The target was a YlxR family protein from Actinomycetes. Its binding site spanned strands, loops and a helical stretch, mixing hydrophobic patches with charged side chains.

Target sequence: MSGRTHGGACPERMCVGCRERAAKSDLLRIVRIGDECVPDDRGTLPGRGAYVHPAVVCLDQAVRRRAFSRALRSEGPLDTAALRLRVQRAAEQDE

Starting nanobody (VHH): EVQLVESGGGLVQPGGSLRLSCAASGFTFSNYYMSWVRQAPGKGLEWIGVITLIGWAYYNPSLKSLVTISRDNSKNTLYLQMNSLRAEDTATYYCARVPSVYGFGDISGMDIWGQGTTVTVSS

The predicted pose of the binder on its target:
């Protein structure tokens, strides 16, 4: 059966939208494929990742601050349509 | 109804090329990632690659040099170009809809599949 939670060893990441730290499991991982931000729910996509709360406010803040381009090492703007669809679908499932 | 129909399969000689098509209907094609998967006779499913909403593709590394995935959102059509075909590329090829957020090679996340088109590479 399950073991213990390690208090100081929990993987955390910073949400690039609100800049708050959160458990990695509470955040949506984003990778870059070409000029597109691609959501990575299972964490299996290779490459550099960025993390954001799956919430509209954090997504909007990240887009306004160009946080995805900085975090994903893109010289130009990235298309975020897939991220918006992902957040919209999550909201429709239970809320 | 939601439907994917593959076409373009057939007999091809080793070293030849073939382009497969996948016609989509019943959903907003441009809102979905799309994928190609193949199954050789007597074998399991092998992921070929995925293409994003705006046309960037990512491939199974073992097949990267042999295949190119493209899409035409205005025609609701997904394409697979295959070059330098070998006997081991004989398979049924499927297109599949990906609900946007699954990792590379994760066939279990594909929600709508076509019936497949068969490619036979033989002398």
């Amino acid at each position: 059966m399950s073991g213990r939670t390690h208090g100081g060893a929990c993987p955390e990441r910073m949400c690039v939208g609100c800049r708050e730290r959160a458990a990695k499991s509470d955040l949506l991982r984003i990778v870059r494929i070409g000029d597109e931000c691609v959501p990575d729910d299972r964490g299996t996509l290779p490459g550099r990742g960025a993390y954001v709360h799956p919430a509209v406010v954090c997504l909007d803040q990240a887009v306004r601050r160009r946080a995805f381009s900085r975090a994903l090492r893109s010289e130009g703007p990235l298309d975020t349509a897939a991220l918006r669809l992902r957040v919209q679908r999550a909201a429709e499932q239970d809320e | 109804e939601v439907q994917l129909v593959e076409s373009g399969g057939g007999l091809v000689q080793p070293g030849g090329s073939l382009r497969l098509s996948c016609a989509a209907s019943g959903f907003t094609f441009s809102n979905y990632y799309m994928s190609w998967v193949r199954q050789a006779p007597g074998k399991g499913l092998e992921w070929i690659g995925v293409i994003t909403l705006i046309g960037w593709a990512y491939y199974n590394p073992s097949l990267k040099s042999l295949v190119t995935i493209s899409r035409d959102n205005s025609k609701n059509t997904l394409y697979l170009q295959m070059n330098s075909l070998r006997a081991e590329d004989t398979a049924t090829y499927y297109c599949a809809r990906v609900p946007s957020v699954y990792g590379f090679g994760d066939i279990s996340g594909m929600d709508i599949w076509g019936q497949g088109t068969t490619v036979t590479v033989s002398s």

Numbering is sequential along each chain, rather than by an antibody scheme. On the target, I33, V38, L45, A82 and L85 offered nonpolar surface, bordered by acidic D35, E36, D41 and D79 and basic R42 and R89.

Each candidate carried mutations in the nanobody and was ranked against the reference, the best design up to that point. All structures and binding effects were computed, not measured.

## Candidate 1: T52R

T52 in CDR2 rested against the target's I33 and E36 and hydrogen-bonded to E36. The short version for T52R: much worse predicted binding. No reliable bound arrangement emerged. Arginine was probably too long for a spot where threonine offered both a small nonpolar surface and a hydroxyl.

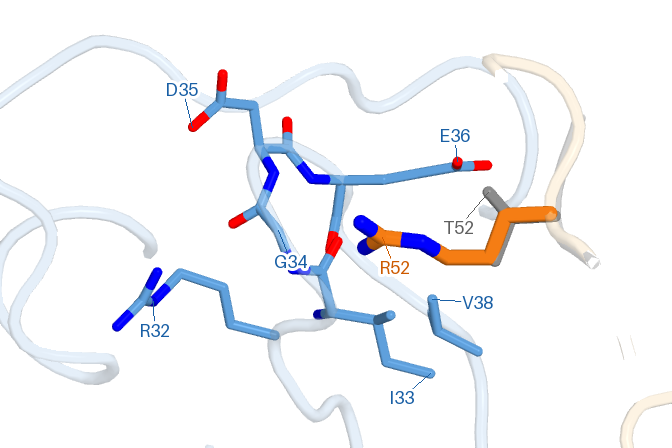
T52R overlaid on the reference pose, with the old side chain gray, the new one orange, and target residues including I33 and E36 blue. Dashes in these pictures mark polar contacts in a single prediction; some don't hold up in repeat predictions, and the text doesn't count them.

## Candidate 2: G103V

G103 in CDR3 grazed the target's T44 and L45. Our model suggested that G103V severely hindered recognition of the target. The nanobody could not be placed with confidence, perhaps because the loop needed glycine's small size or backbone freedom.

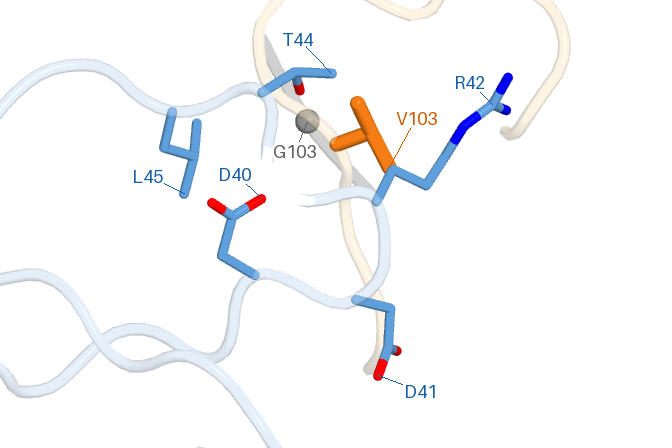
G103V overlaid on the reference pose near target T44 and L45.

## Candidate 3: Y32Q

Y32 in CDR1 made only glancing contact with the target's R89. With the reference as the baseline, Y32Q sharply lowered predicted affinity. The binding mode became uncertain, which so faint a contact did not explain. The ring may have supported the nanobody's own loops.

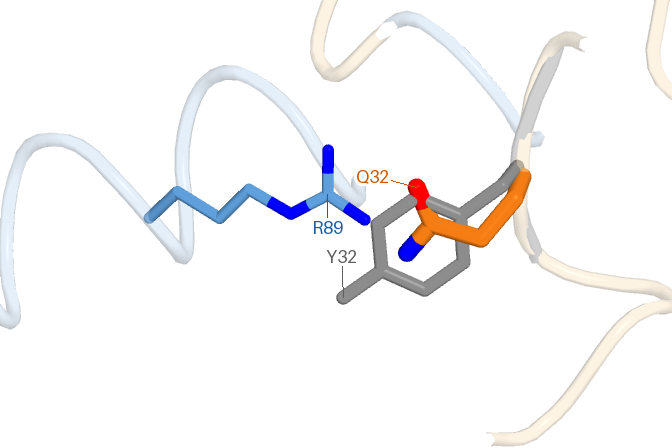
Y32Q superimposed on the reference pose beside target R89.

## Candidate 4: S100I

S100 in CDR3 hydrogen-bonded to the target's R89. S100I was worth a look, because it left predicted binding about where it was.

Isoleucine traded that bond for packing against target P39, A82 and L85. The nanobody's F104 replaced Y33 against target V38, and its Y102 lost contact with target R42. Gains and losses apparently cancelled, and serine stayed.

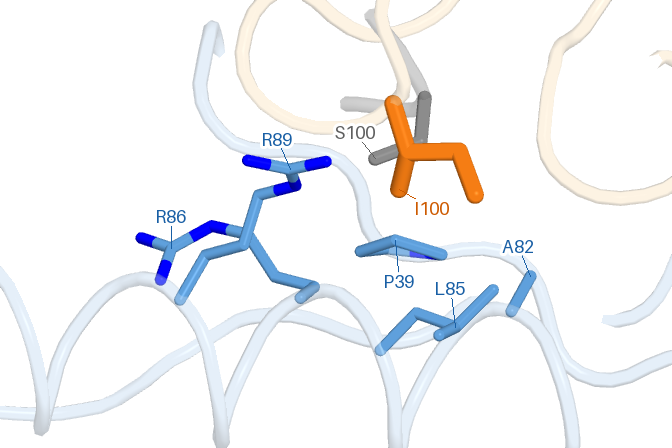
S100I with target P39, A82, L85 and R89.

## Candidate 5: Y33F and W56R

Y33 in CDR1 leaned on the target's V38 and A82, while W56 in CDR2 covered target I33, G34 and D35. The double variant's predicted binding fell far short of the reference. It gave no dependable complex, and the effects of the two mutations could not be separated.

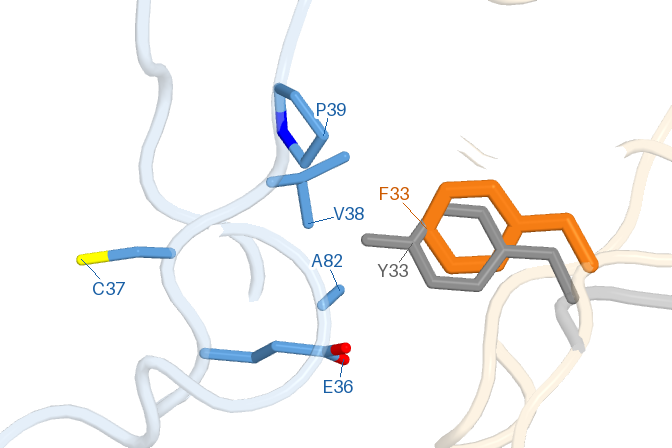
Y33F with target E36, V38 and A82.

## Candidate 6: L53N and W56D

In CDR2, L53 touched the target's helical A81 and A82, and W56 lay over target residues I33 to D35. Following L53N and W56D, the complex was predicted to be far less stable. Its geometry was unresolved. Lost hydrophobic surface or a new acid near target D35 could have been responsible.

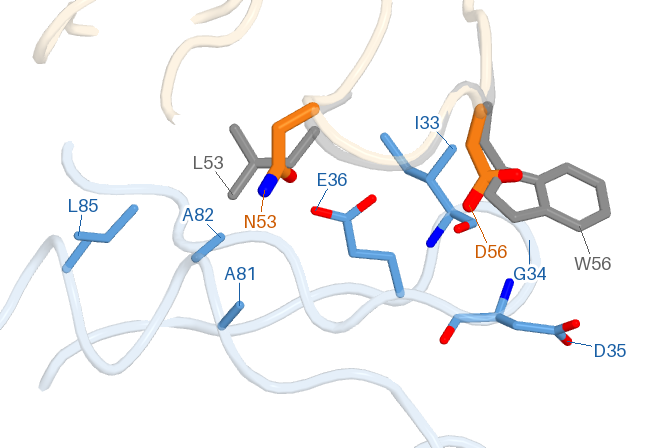
L53N and W56D overlaid on the reference pose near target I33, D35, A81 and A82.

## Candidate 7: W56I

Here W56, the ring over the target's I33, G34 and D35, changed alone. In short, W56I was predicted to make binding much worse. No convincing fit was found, suggesting that a branched hydrophobic group could not replace tryptophan's broad, flat face along this loop.

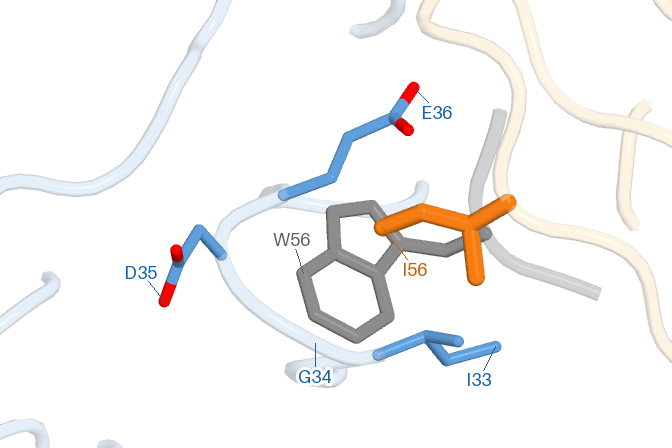
W56I with target I33, G34 and D35.

## Candidate 8: V101K

V101 in CDR3 lightly brushed the target's P39 and D41. The model suggested that V101K strongly impaired recognition. The nanobody had no clear placement. Although target D41 offered an opposite charge, the surroundings may have been too nonpolar for lysine.

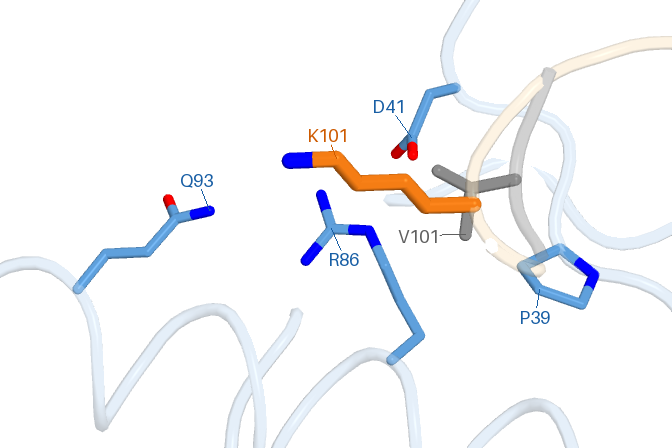
V101K superimposed on the reference pose near target P39 and D41.

## Candidate 9: Y33L

The nanobody's Y33 bridged V38 on a target strand and A82 on a target helix. Relative to the reference, Y33L greatly reduced computed affinity. The complex was poorly defined, possibly because leucine lacked the reach and flat shape to span those residues.

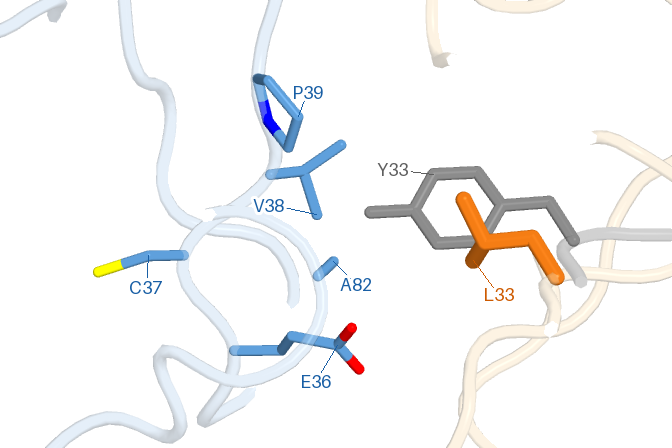
Y33L with target V38, P39 and A82.

## Candidate 10: Y33F

This mutation removed only the hydroxyl from Y33, which sat against target V38 and A82. Y33F deserved a look, because it improved predicted binding, and it became the reference.

F33 kept both contacts, while the nanobody's Y58 lost its contact with target P46. Burying a hydroxyl without a good partner costs energy, so the plain ring probably suited this nonpolar patch better. In hindsight, W56R was the likely problem in candidate 5.

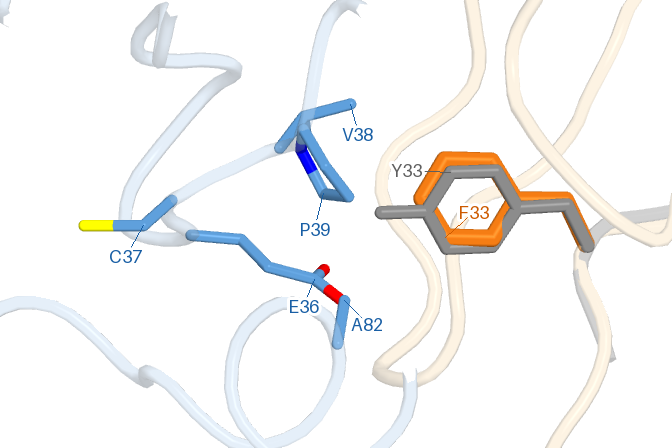
Y33F with target V38, P39 and A82.

## Candidate 11: G103Q

G103 lay just within reach of the target's T44 and L45. In modelled binding, the G103Q variant badly underperformed the reference. As with valine, no trustworthy pose emerged, suggesting little tolerance for added bulk here, whether polar or nonpolar.

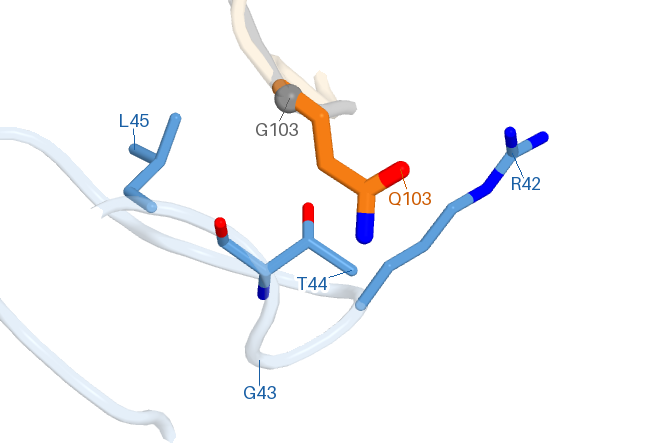
G103Q overlaid on the reference pose near target R42, T44 and L45.

## Candidate 12: V101L

In the current reference, V101 rested on the target's L45. Following V101L, the modelled complex was more stable, and the mutation was carried forward alongside Y33F. Leucine touched the same residue, so the contacts alone did not explain the gain. Its extra carbon may have filled the space more snugly.

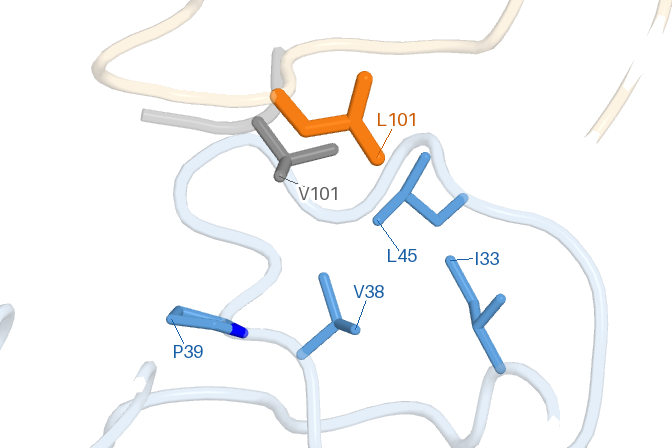
V101L with target I33, V38, P39 and L45.

## Candidate 13: T52R and F104Y

T52 still met the target's I33 and E36, while F104 in CDR3 nestled against target I33, L45 and P46. The short version for this pair: predicted binding was far weaker. No reliable complex resulted. T52R had already fared poorly alone, so this said little about F104Y.

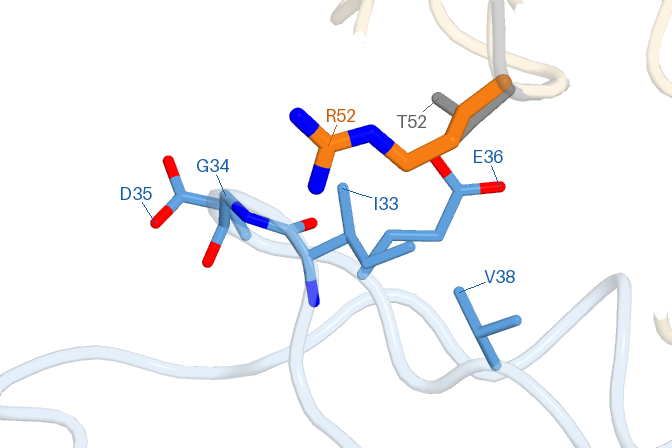
T52R superimposed on the reference pose near target I33, E36 and V38.

## Candidate 14: F33H

F33 sat against the target's V38 and A82. Our model suggested that F33H greatly hindered recognition. The bound orientation was uncertain. Histidine is aromatic but smaller and more polar, so this patch seemed to prefer a six-membered carbon ring.

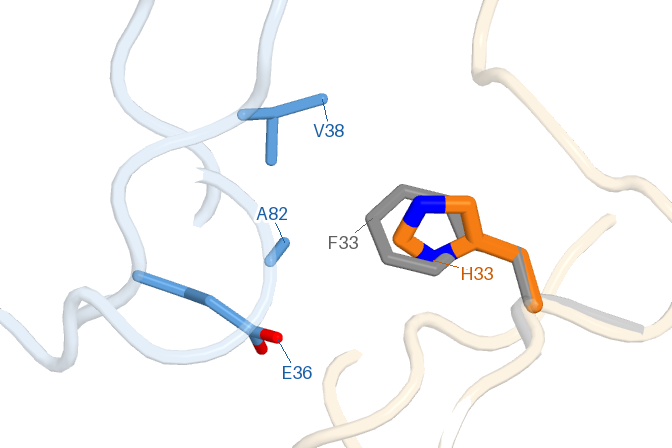
F33H overlaid on the reference pose near target E36, V38 and A82.

## Candidate 15: D106Y

D106 in CDR3 formed a salt bridge with the target's R42 in the starting design, but only skimmed it in this reference. Against that reference, D106Y steeply lowered predicted affinity. No credible pose remained. Charge attraction may still have mattered, or tyrosine's bulk may have disturbed the loop.

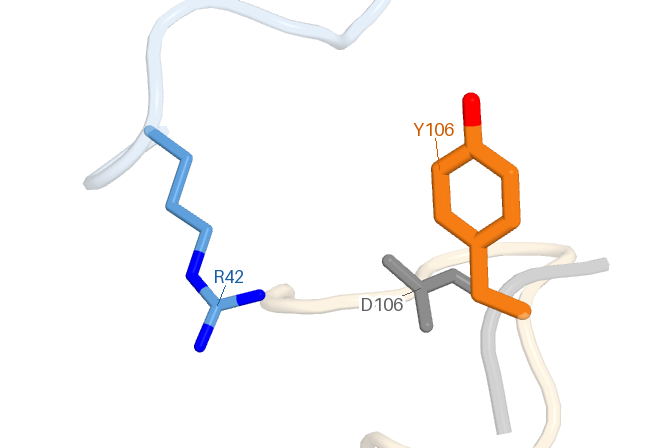
D106Y superimposed on the reference pose beside target R42.

## Candidate 16: T52Y and L101D

T52 touched target I33 and hydrogen-bonded to target E36, while L101 leaned on target L45. The pair was worth a look, because it severely impaired predicted binding.

The nanobody shifted. Y52 met target I33 and V38 but lost the E36 bond, and D101 pressed against the like-charged target D41. The nanobody's Y102 lost its backbone hydrogen bond to target T44, and its F104 left target I33. Crowding and repulsion both plausibly contributed.

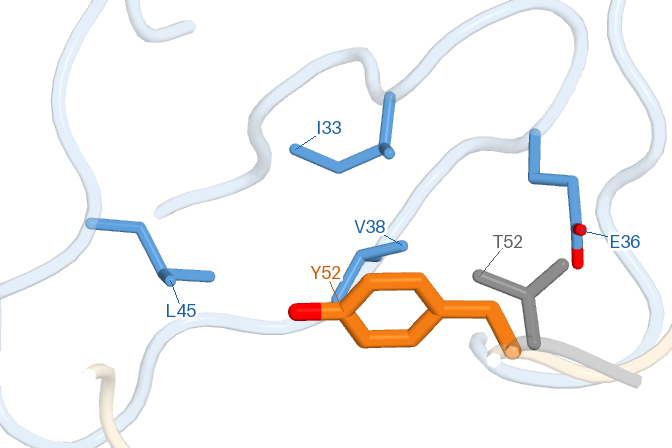
T52Y with target I33, E36, V38 and L45.

## Candidate 17: I54N and P99Y

I54 in CDR2 lay against the target's E36 and D79, with a backbone hydrogen bond to E36. P99 in CDR3 scarcely reached target R89. This variant's predicted binding outperformed the reference, and both mutations were kept.

N54 retained the E36 contacts and added hydrogen bonds to target D35 and D79. Y99 lay along target R89, made a backbone hydrogen bond with it, and hydrogen-bonded to target Q93. The nanobody's Y32 also settled against R89, and its W56 gained a hydrogen bond to D35. An amide probably suited the acidic patch, and tyrosine reached farther along the helix, but neither mutation was tested alone.

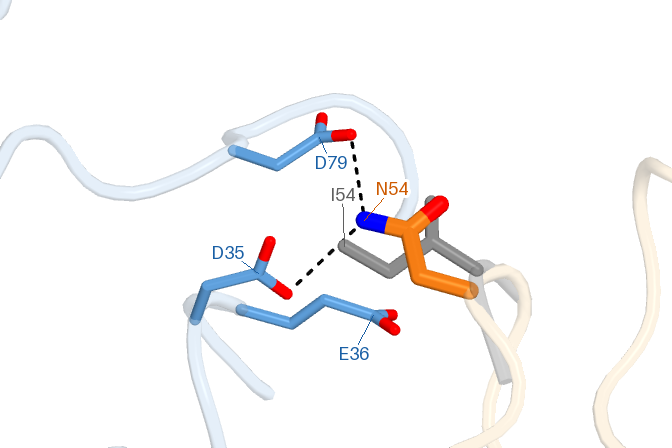
I54N with target D35, E36 and D79.

## Candidate 18: L53K

L53 covered the target's A81 and A82 and made a backbone hydrogen bond to target E36. Following L53K, the complex was expected to be much less stable. Its structure was unclear. Despite the acids nearby, two alanines probably offered a charged side chain little compensation for leaving water.

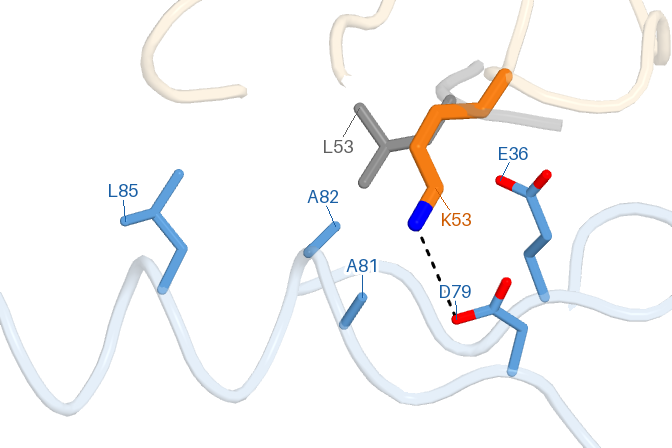
L53K overlaid on the reference pose near target E36, A81 and A82.

## Candidate 19: T52Y and Y102Q

T52 retained its contacts with target I33 and E36. Y102 in CDR3 rested on target D41 and R42, with a backbone hydrogen bond to target T44. In brief, the double variant was expected to bind far worse. No dependable arrangement emerged, and either crowding at position 52 or loss of the ring at 102 could have been the cause.

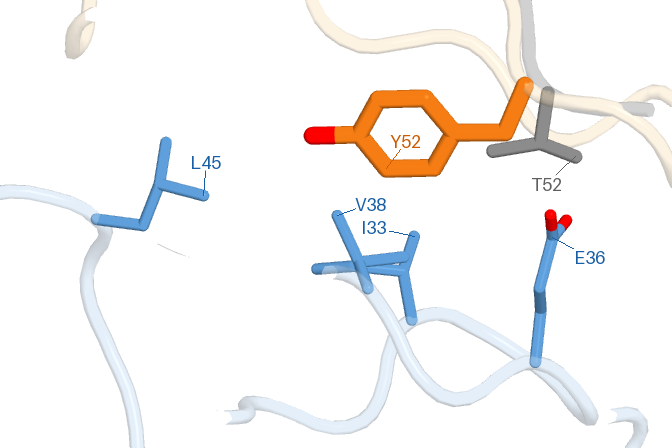
T52Y with target I33, E36, V38 and L45.

## What the predictions favored

The best design overall was candidate 17, carrying Y33F, I54N, P99Y and V101L. Its predicted binding ranked far above the start, and its interface was modelled with confidence.

Final sequence: EVQLVESGGGLVQPGGSLRLSCAASGFTFSNYFMSWVRQAPGKGLEWIGVITLNGWAYYNPSLKSLVTISRDNSKNTLYLQMNSLRAEDTATYYCARVYSLYGFGDISGMDIWGQGTTVTVSS

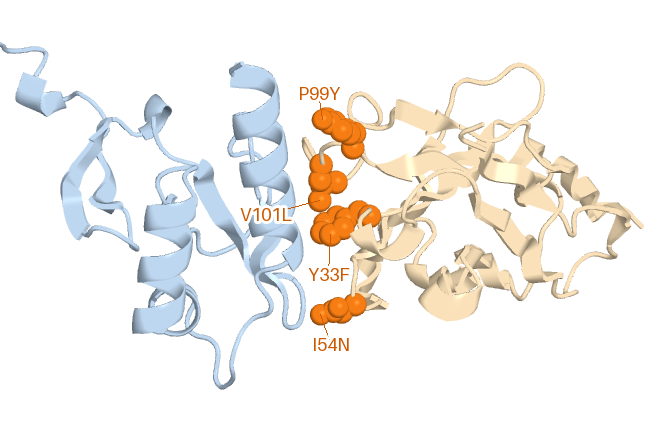
The final complex, with the target pale blue, the nanobody pale orange, and side chains that differ from the start as orange spheres.

The predictions favored a binder with closely fitted hydrophobic contacts: phenylalanine at 33 against target V38 and A82, leucine at 53 on the helical alanines, and leucine at 101 on target L45. Tryptophan at 56 covered the target's G34 and D35. The nanobody's Y102 and F104 also lined the interface, though neither was varied alone.

For the target's charged residues, they favored matched polar partners: a small threonine at 52 for E36 and an aspartate at 106 for R42. Asparagine at 54, facing target D35 and D79, and tyrosine at 99, facing target R89 and Q93, were favored as a pair. Position 100 accepted serine or isoleucine.

The changes to avoid in the binder, by these predictions, were bulk at 52 or 103, charge at 53 or 101, a side chain smaller than phenylalanine at 33, and loss of the rings at 32 and 56 or the acid at 106.